A helical minibinder against a rhodanese-related sulfurtransferase: what each substitution does

The difficulty with this site is that it is mixed. A greasy strip runs across it, but basic side chains sit around that strip, and part of the surface is loop that offers backbone more than side chain. A binder has to bury hydrophobic groups, answer positive charge and fit closely against a loop, all with one small helical protein. The target is a rhodanese-related sulfurtransferase from Hyphomicrobiales, and the binder is an 80-residue minibinder. Every structure here is predicted and every ranking comes from a model scoring those predicted interfaces; nothing was measured, so whether any of these designs really binds is unknown.

Target sequence: MTKEVSRSDLAQAMLSKNPPIVFEALDKKYFDHGHLPGAIMMPPAEVAATAQSHVARRDAPVVIYCASDTCANSHEAASELSNLGYSNIAIFTGGKKDWADAGLKLER
Starting binder: QSPEEIMRSLFDFALPELAEDIEEMETYEEMEEAVERYLEKLRSLISNPEARKYFEEFAEEFIEKARELFEEYLRRRRRR

A model of the two together, with the target as the first chain:
């Protein structure tokens, strides 16, 4: 089941002892312009391949985000991975905009 | 949510995690290293100058609380 997480939930999870793998579901130019700390680029056309490369177990905690609350890429990526048997997926629906608007760091 | 509220919530989340980590530690050096690891993680999330100001205030409080907890844990062990 795909879950949604708030900015606060994600920041807390990133501080925890078993942090999720975080994917940005956008292409390289958006990723390079700034991404959440430790996020891995997951181009919309390469969702399955990216997950296979970075997620060792199908039950590993994964969070997917994209540009903002109006961006569908994260939902589409989560749906694709769920169909492939990834069982512990959440969406950070507020995306990069929500993170940046709160004054939190973006990496480059 | 204001930068102060964001910082408060992150430190409030981190404190129980730290408390669990330091409960069985034997030296102040071990405790201080654990504290620094949490502070490094928290600092890495901050870009806003106002958030950095609150980070410094809450970090001082966090360090004080960690020391108080550690000293209480040591007292409990030594009383037995």

On the target, the helical part of the site includes R7, S8, A11, Q12, M14, L15, W99 and A102, and the loops supply S16, K17, P37, G103, L104 and K105. The starting binder lays helix 1 along much of this, with I6, L10 and F13 as its greasy contacts and E20 and D21 paired with the target's K17. Its Q1 reaches the target's R7. L42 and L45 on helix 2 pack on the target's L15, and the loop at S47 and N48 runs against the target's G103. That is the first template, and each design below is compared with whatever the template is at that point.

The first design carries L10E and Y38P. In the template, L10 sits on helix 1 and packs on the target's A11 and L15, while Y38 on helix 2 makes only slight contact with the target's K17. Scoring of L10E with Y38P against the target places it far below the template, which stays unchanged. The model finds no placement it trusts, so there are no new contacts to read. A charged glutamate is probably a poor replacement for leucine against alanine and leucine, but proline in a helix could also do harm, and the pair can't be separated.

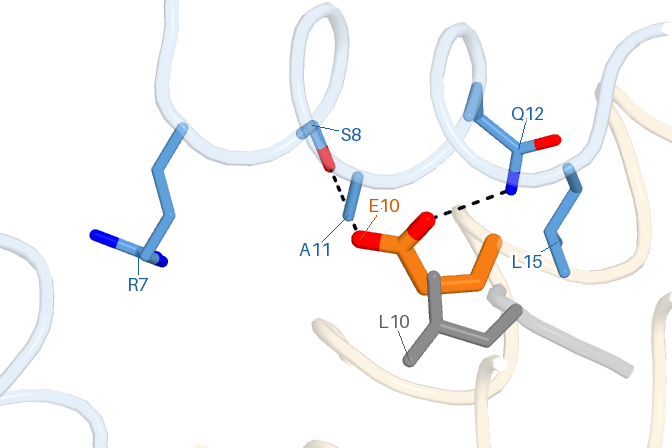
Close-up of L10E, old side chain in gray and new one in orange, with the target's R7, S8, A11, Q12 and L15 in blue. Throughout, dashed lines are the polar contacts of just the one model drawn; a bond that most other predictions lack is treated as absent in the text.

Next is F13M, alone. F13 is on helix 1 and packs on the target's Q12, L15 and S16. For F13M, the model expects binding to fall, and by a large margin, so F13 stays. Again the predicted pose is too uncertain to give contacts. Methionine is greasy too, so hydrophobicity alone doesn't seem to be enough here; the likely loss is the flat aromatic ring.

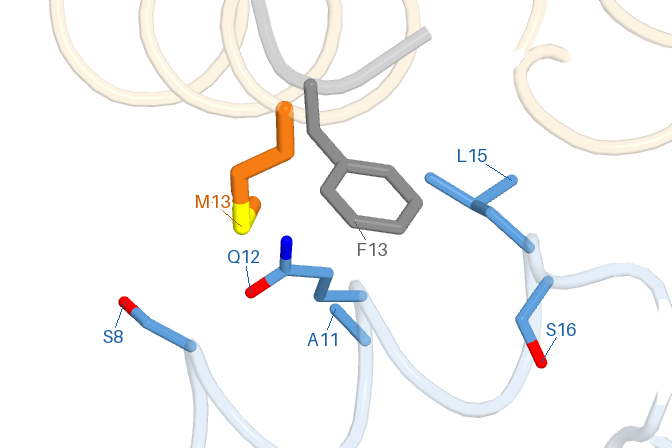
Close-up of F13M with the target's S8, A11, Q12, L15 and S16.

Q1M changes the residue at the very start of the binder, in a loop, where Q1 hydrogen-bonds to the target's R7. Computationally, the binder carrying Q1M binds unfavorably compared with the template, a plain drop rather than a collapse, and Q1 is kept. The new residue has no reliable predicted position. Methionine lacks glutamine's polar amide, so losing the partner for R7 is the probable cost.

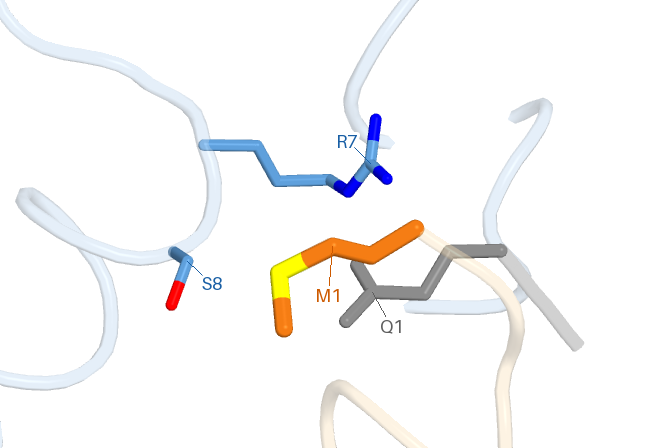
Close-up of Q1M with the target's R7 and S8.

L45I works near the end of helix 2. L45 packs on the target's L15 and also shares a backbone-to-backbone hydrogen bond with the target's K105. The complex formed by the target and the binder bearing L45I is likely no different from the one with the template, so the template keeps its leucine. The isoleucine packs on the target's W99 instead of L15 and keeps the backbone bond to K105, while the backbone of binder E17 picks up a hydrogen bond to the target's K17. Two greasy side chains of similar size would be expected to trade places fairly easily.

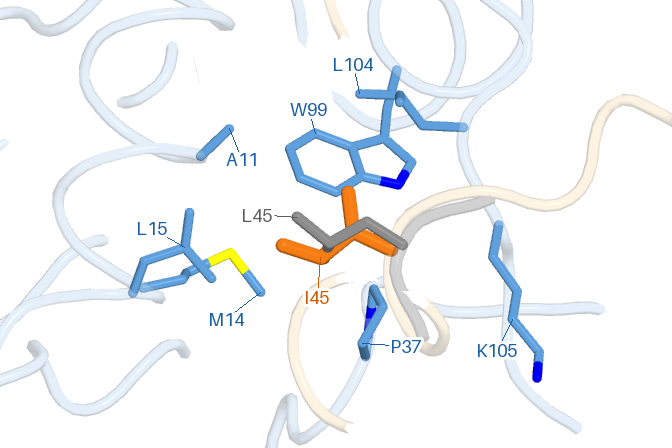
Close-up of L45I with the target's A11, M14, L15, P37, W99, L104 and K105.

N48S is a loop substitution. N48 packs on the target's G103 and has a backbone-to-backbone hydrogen bond with it. Scoring of N48S against the target places it above the template, by a clear margin, and S48 is carried forward. Oddly, the serine is predicted to touch G103 only lightly, so the contacts don't explain the gain. Serine is the smaller side chain, which may suit a tight spot, but that is a guess.

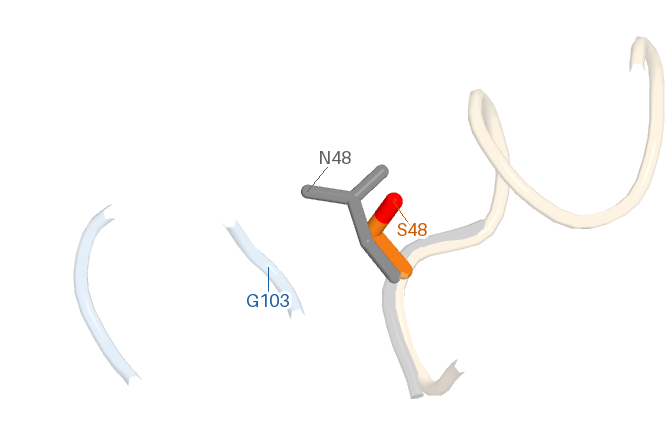
Close-up of N48S with the target's G103.

F13S returns to the phenylalanine on helix 1, still packed on the target's Q12, L15 and S16. For F13S, the model expects binding to fall steeply, and the template stays put. No dependable pose comes out. Serine is small and polar, so it likely leaves the target's L15 without a greasy partner.

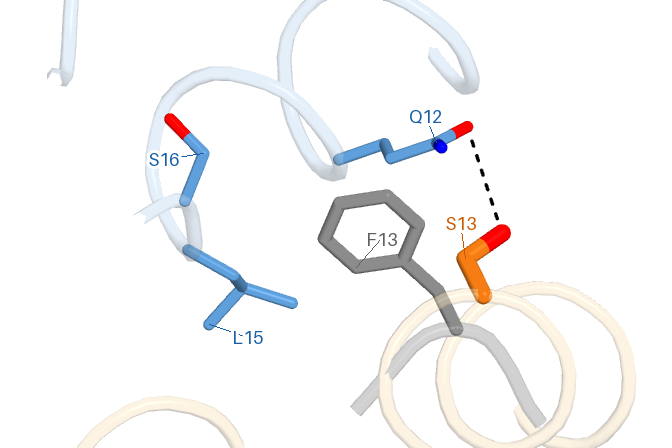
Close-up of F13S with the target's Q12, L15 and S16.

I46P sits in the loop just after helix 2. I46 only grazes the target's G103, L104 and K105. Computationally, the binder carrying I46P binds comparably to the template, and I46 is retained. The proline grazes the same three residues. Nearby, binder K41 now packs on the target's L15, and L45 moves its packing from L15 to W99. A side chain that contributes so little contact probably has little to lose.

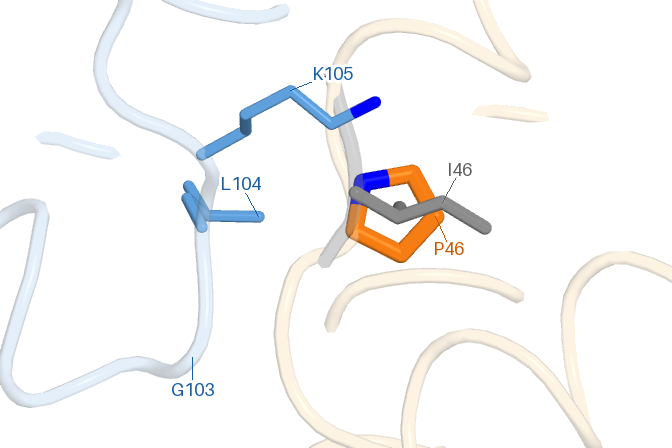
Close-up of I46P with the target's G103, L104 and K105.

Now three substitutions together: Y28E, S44A and S47G. Y28, on helix 2, has no steady contact with the target. S44, also on helix 2, brushes the target's P37 and K105. S47, in the loop, packs on K105 and hydrogen-bonds to G103 through both its backbone and its side chain. The complex formed by the target and the binder bearing Y28E, S44A and S47G is likely much tighter than with the template, and all three are carried forward. G47 keeps only the backbone-to-backbone bond with G103, A44 brushes the same residues as before, and E28 still touches nothing steadily. K41 packs on the target's L15 and L45 on its W99, but both contacts also appeared with I46P, which came out level, so they don't account for the gain. At most, the serine side chain at 47 looks dispensable; which substitution helps is unresolved.

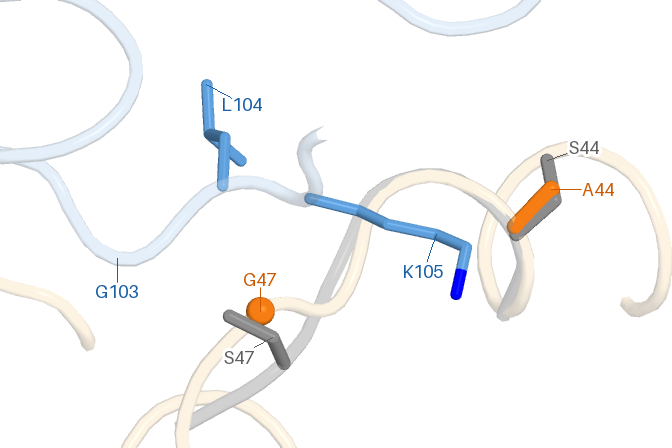
Close-up of S47G and S44A with the target's G103, L104 and K105.

F13Q comes with S48Y. F13 still packs on the target's Q12, L15 and S16, and S48 holds a backbone-to-backbone hydrogen bond with G103. Scoring of F13Q with S48Y against the target places it far below the template, so both residues stay as they were. Q13 gains hydrogen bonds to the target's S8, to its side chain and its backbone, and still packs on Q12, but it gives up L15 and S16. Y48 packs on G103 without the backbone bond. Binder E17 packs on the target's S16, while S9 loses its hydrogen bond to Q12 and L10 loses its packing on A11 and Q12. Polar contacts at 13 apparently don't make up for the lost greasy one, though S48Y may share the blame.

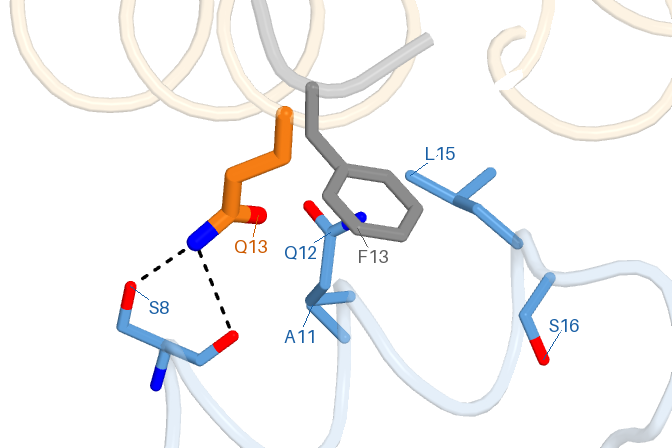
Close-up of F13Q with the target's S8, A11, Q12, L15 and S16.

I6A and Y38F are tried as a pair. I6, near the start of helix 1, packs on the target's A102, and Y38 lightly touches the target's L15 and K17. For I6A with Y38F, the model expects binding to fall, by a plain amount, and neither is kept. A6 only skims R7 and A102, while F38 does pack on L15. Binder P3 takes up packing on A102 and L45 on P37, S9 swaps its hydrogen bond from Q12 to S8, and L10 loses its packing on Q12 and L15. Alanine is probably too small to fill isoleucine's place, but the pair isn't separated.

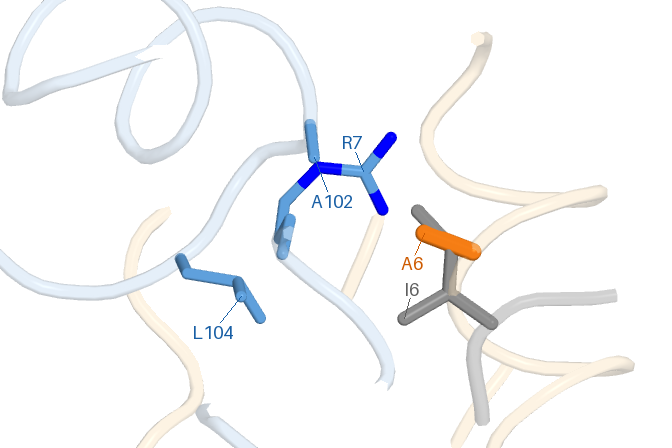
Close-up of I6A with the target's R7, A102 and L104.

Y38W, L42N and L45V all fall on helix 2. Y38 makes the same light contacts with L15 and K17, L42 packs on the target's L15, and L45 packs on W99 while holding its backbone bond with K105. Computationally, the binder carrying Y38W, L42N and L45V binds far less favorably than the template, which is left alone. The prediction gives no pose worth reading. A polar asparagine facing the target's leucine is a likely contributor, but not a proven one among three.

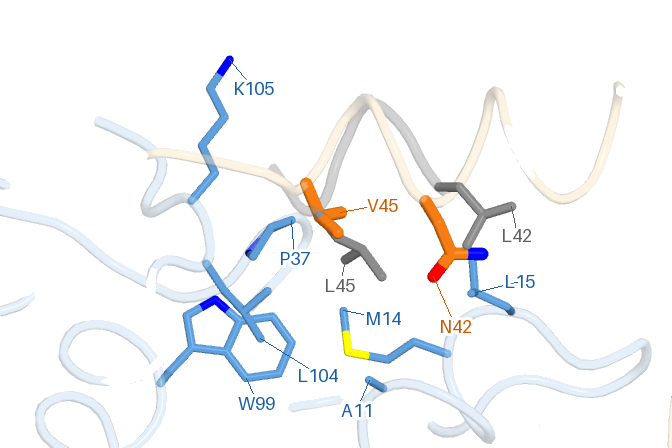
Close-up of L45V and L42N with the target's A11, M14, L15, P37, W99, L104 and K105.

L10I with E17L revisits helix 1. L10 packs on the target's A11, Q12 and L15, and E17 sits lightly against S16 and K17. The complex formed by the target and the binder bearing L10I and E17L is likely looser than with the template, a plain loss, and the template holds. The whole binder shifts: I10 now packs on L104 and L17 on Q12 and L15. F13 adds packing on S8 and A11, and binder E24 forms a salt bridge with K17. In exchange, Q1 loses R7, I6 loses A102 and S9 loses Q12. The new contacts seem not to repay the old ones, and neither substitution can be singled out.

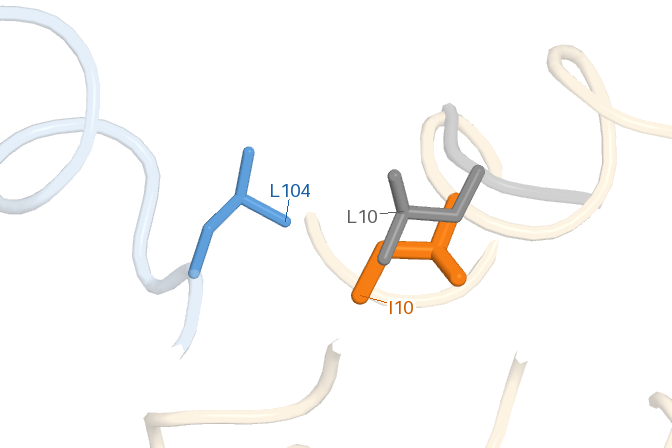
Close-up of L10I with the target's L104, the old binder laid onto the new pose.

Q1K, F13H and I46V go in together. Q1 hydrogen-bonds to the target's R7, F13 packs on Q12, L15 and S16, and I46 grazes G103 and K105. Scoring of Q1K, F13H and I46V against the target places the design plainly below the template, and none is adopted. K1 only brushes R7. H13 packs on Q12 and hydrogen-bonds to its backbone, but misses L15 and S16, while V46 grazes what I46 did. S48 gains packing on G103, and binder E20 loses its salt bridge with K17. A lysine facing an arginine sets like charges together, which may be part of the problem, alongside the lost phenylalanine.

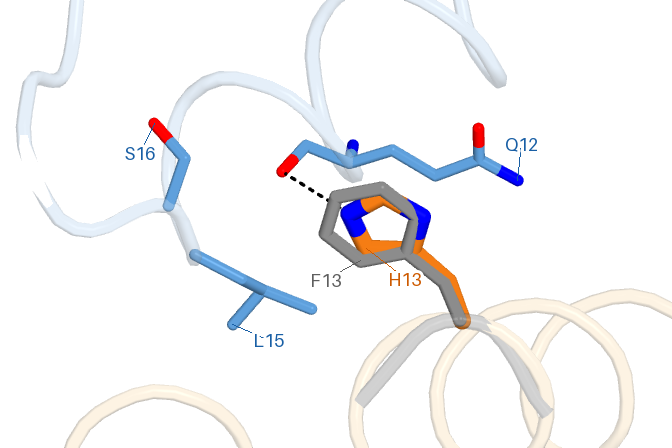
Close-up of F13H with the target's Q12, L15 and S16.

K41R is a single, conservative-looking substitution. K41, on helix 2, packs on the target's L15, and its side chain hydrogen-bonds to that residue's backbone. For K41R, the model expects binding to fall, by a plain amount, so the lysine stays. R41 makes only light contact with the target's M14, L15 and S16. Both side chains are positive, so charge isn't the likely reason; the bulkier arginine seems not to recover the lysine's bond and packing.

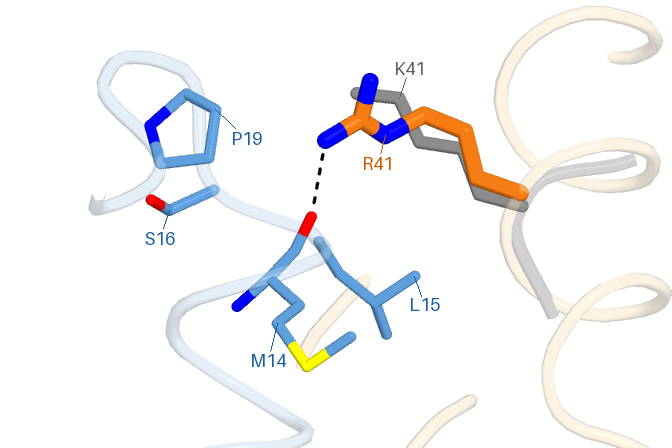
Close-up of K41R with the target's M14, L15, S16 and P19.

M31F and A51L arrive together. M31, on helix 2, makes no steady contact with the target, and A51, on helix 3, only grazes G103. Computationally, the binder carrying M31F and A51L binds far more favorably than the template, and both are carried forward. L51 now packs on the target's G103 and L104. Binder E17 gains a salt bridge with the target's K17, and S48 packs on G103. The larger greasy side chain at 51 is the visible candidate, but F31, which still has no steady target contact, could matter in some way the contacts don't show.

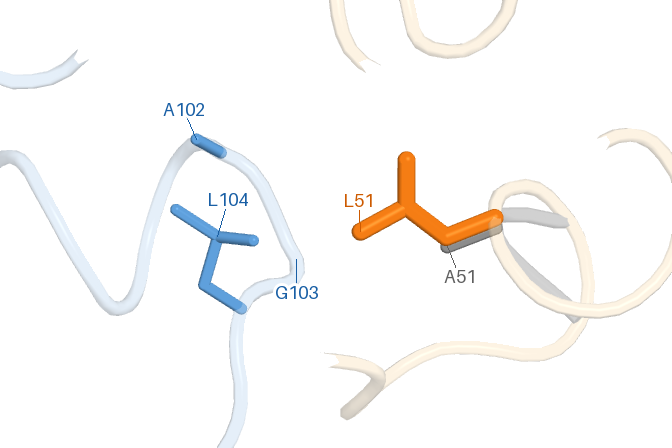
Close-up of A51L with the target's A102, G103 and L104.

E17K, E20R and G47D make another set of three. E17 forms a salt bridge with the target's K17 and a backbone hydrogen bond to it, E20 forms a second salt bridge with K17, and G47 keeps its backbone-to-backbone bond with G103. The complex formed by the target and the binder bearing E17K, E20R and G47D is likely far looser than with the template, and none is kept. No trustworthy pose is predicted. Turning two acids into bases beside a lysine probably swaps attraction for repulsion, though G47D may add its own cost.

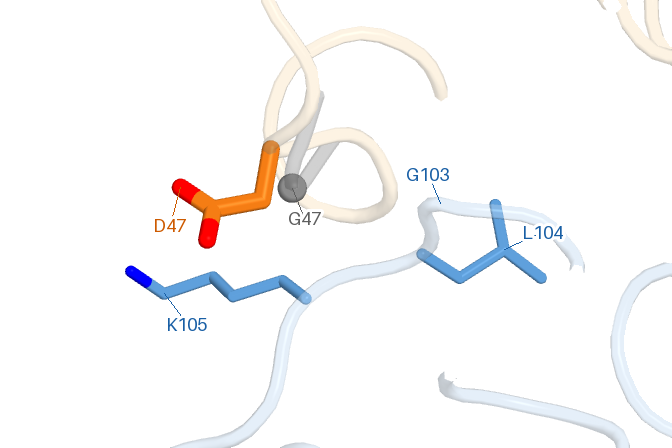
Close-up of G47D with the target's G103, L104 and K105.

That leaves the design with M31F and A51L as the overall best. Relative to the starting binder it carries Y28E, M31F, S44A, S47G, N48S and A51L. It is predicted to bind far better than the start, with a confident modelled interface.

Final binder: QSPEEIMRSLFDFALPELAEDIEEMETEEEFEEAVERYLEKLRALIGSPELRKYFEEFAEEFIEKARELFEEYLRRRRRR

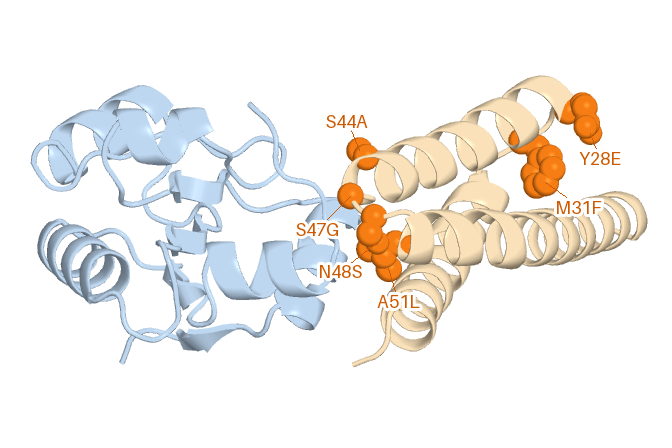
The whole final complex, target in pale blue and binder in pale orange, with the side chains that differ from the start as orange spheres.

So what does this target want? The predictions favor a greasy core on helix 1, and F13 is its clearest member. Methionine and serine each cost a great deal there on their own, and glutamine and histidine sat in designs that also dropped, so keep the aromatic ring against the target's L15. Leucine at 10 and isoleucine at 6 look worth keeping, with less certainty, because their replacements always came with company. The same goes for L42 on helix 2. Position 45 accepts isoleucine as well as leucine; valine appeared only in a losing set of three.

Around that core, the predictions favor side chains matched to their neighbors. Keep a neutral, hydrogen-bonding glutamine at 1 for the target's R7, and lysine rather than arginine at 41. Keep acids at 17 and 20 facing the target's K17, and avoid bases there, though that evidence comes from combined substitutions. Along the loop by G103, small residues do well: serine beats asparagine at 48 on its own, while glycine at 47 came in with a winning set. Position 46 matters little, at least for proline. A leucine at 51, reaching G103 and L104, looks promising but was never tested apart from M31F.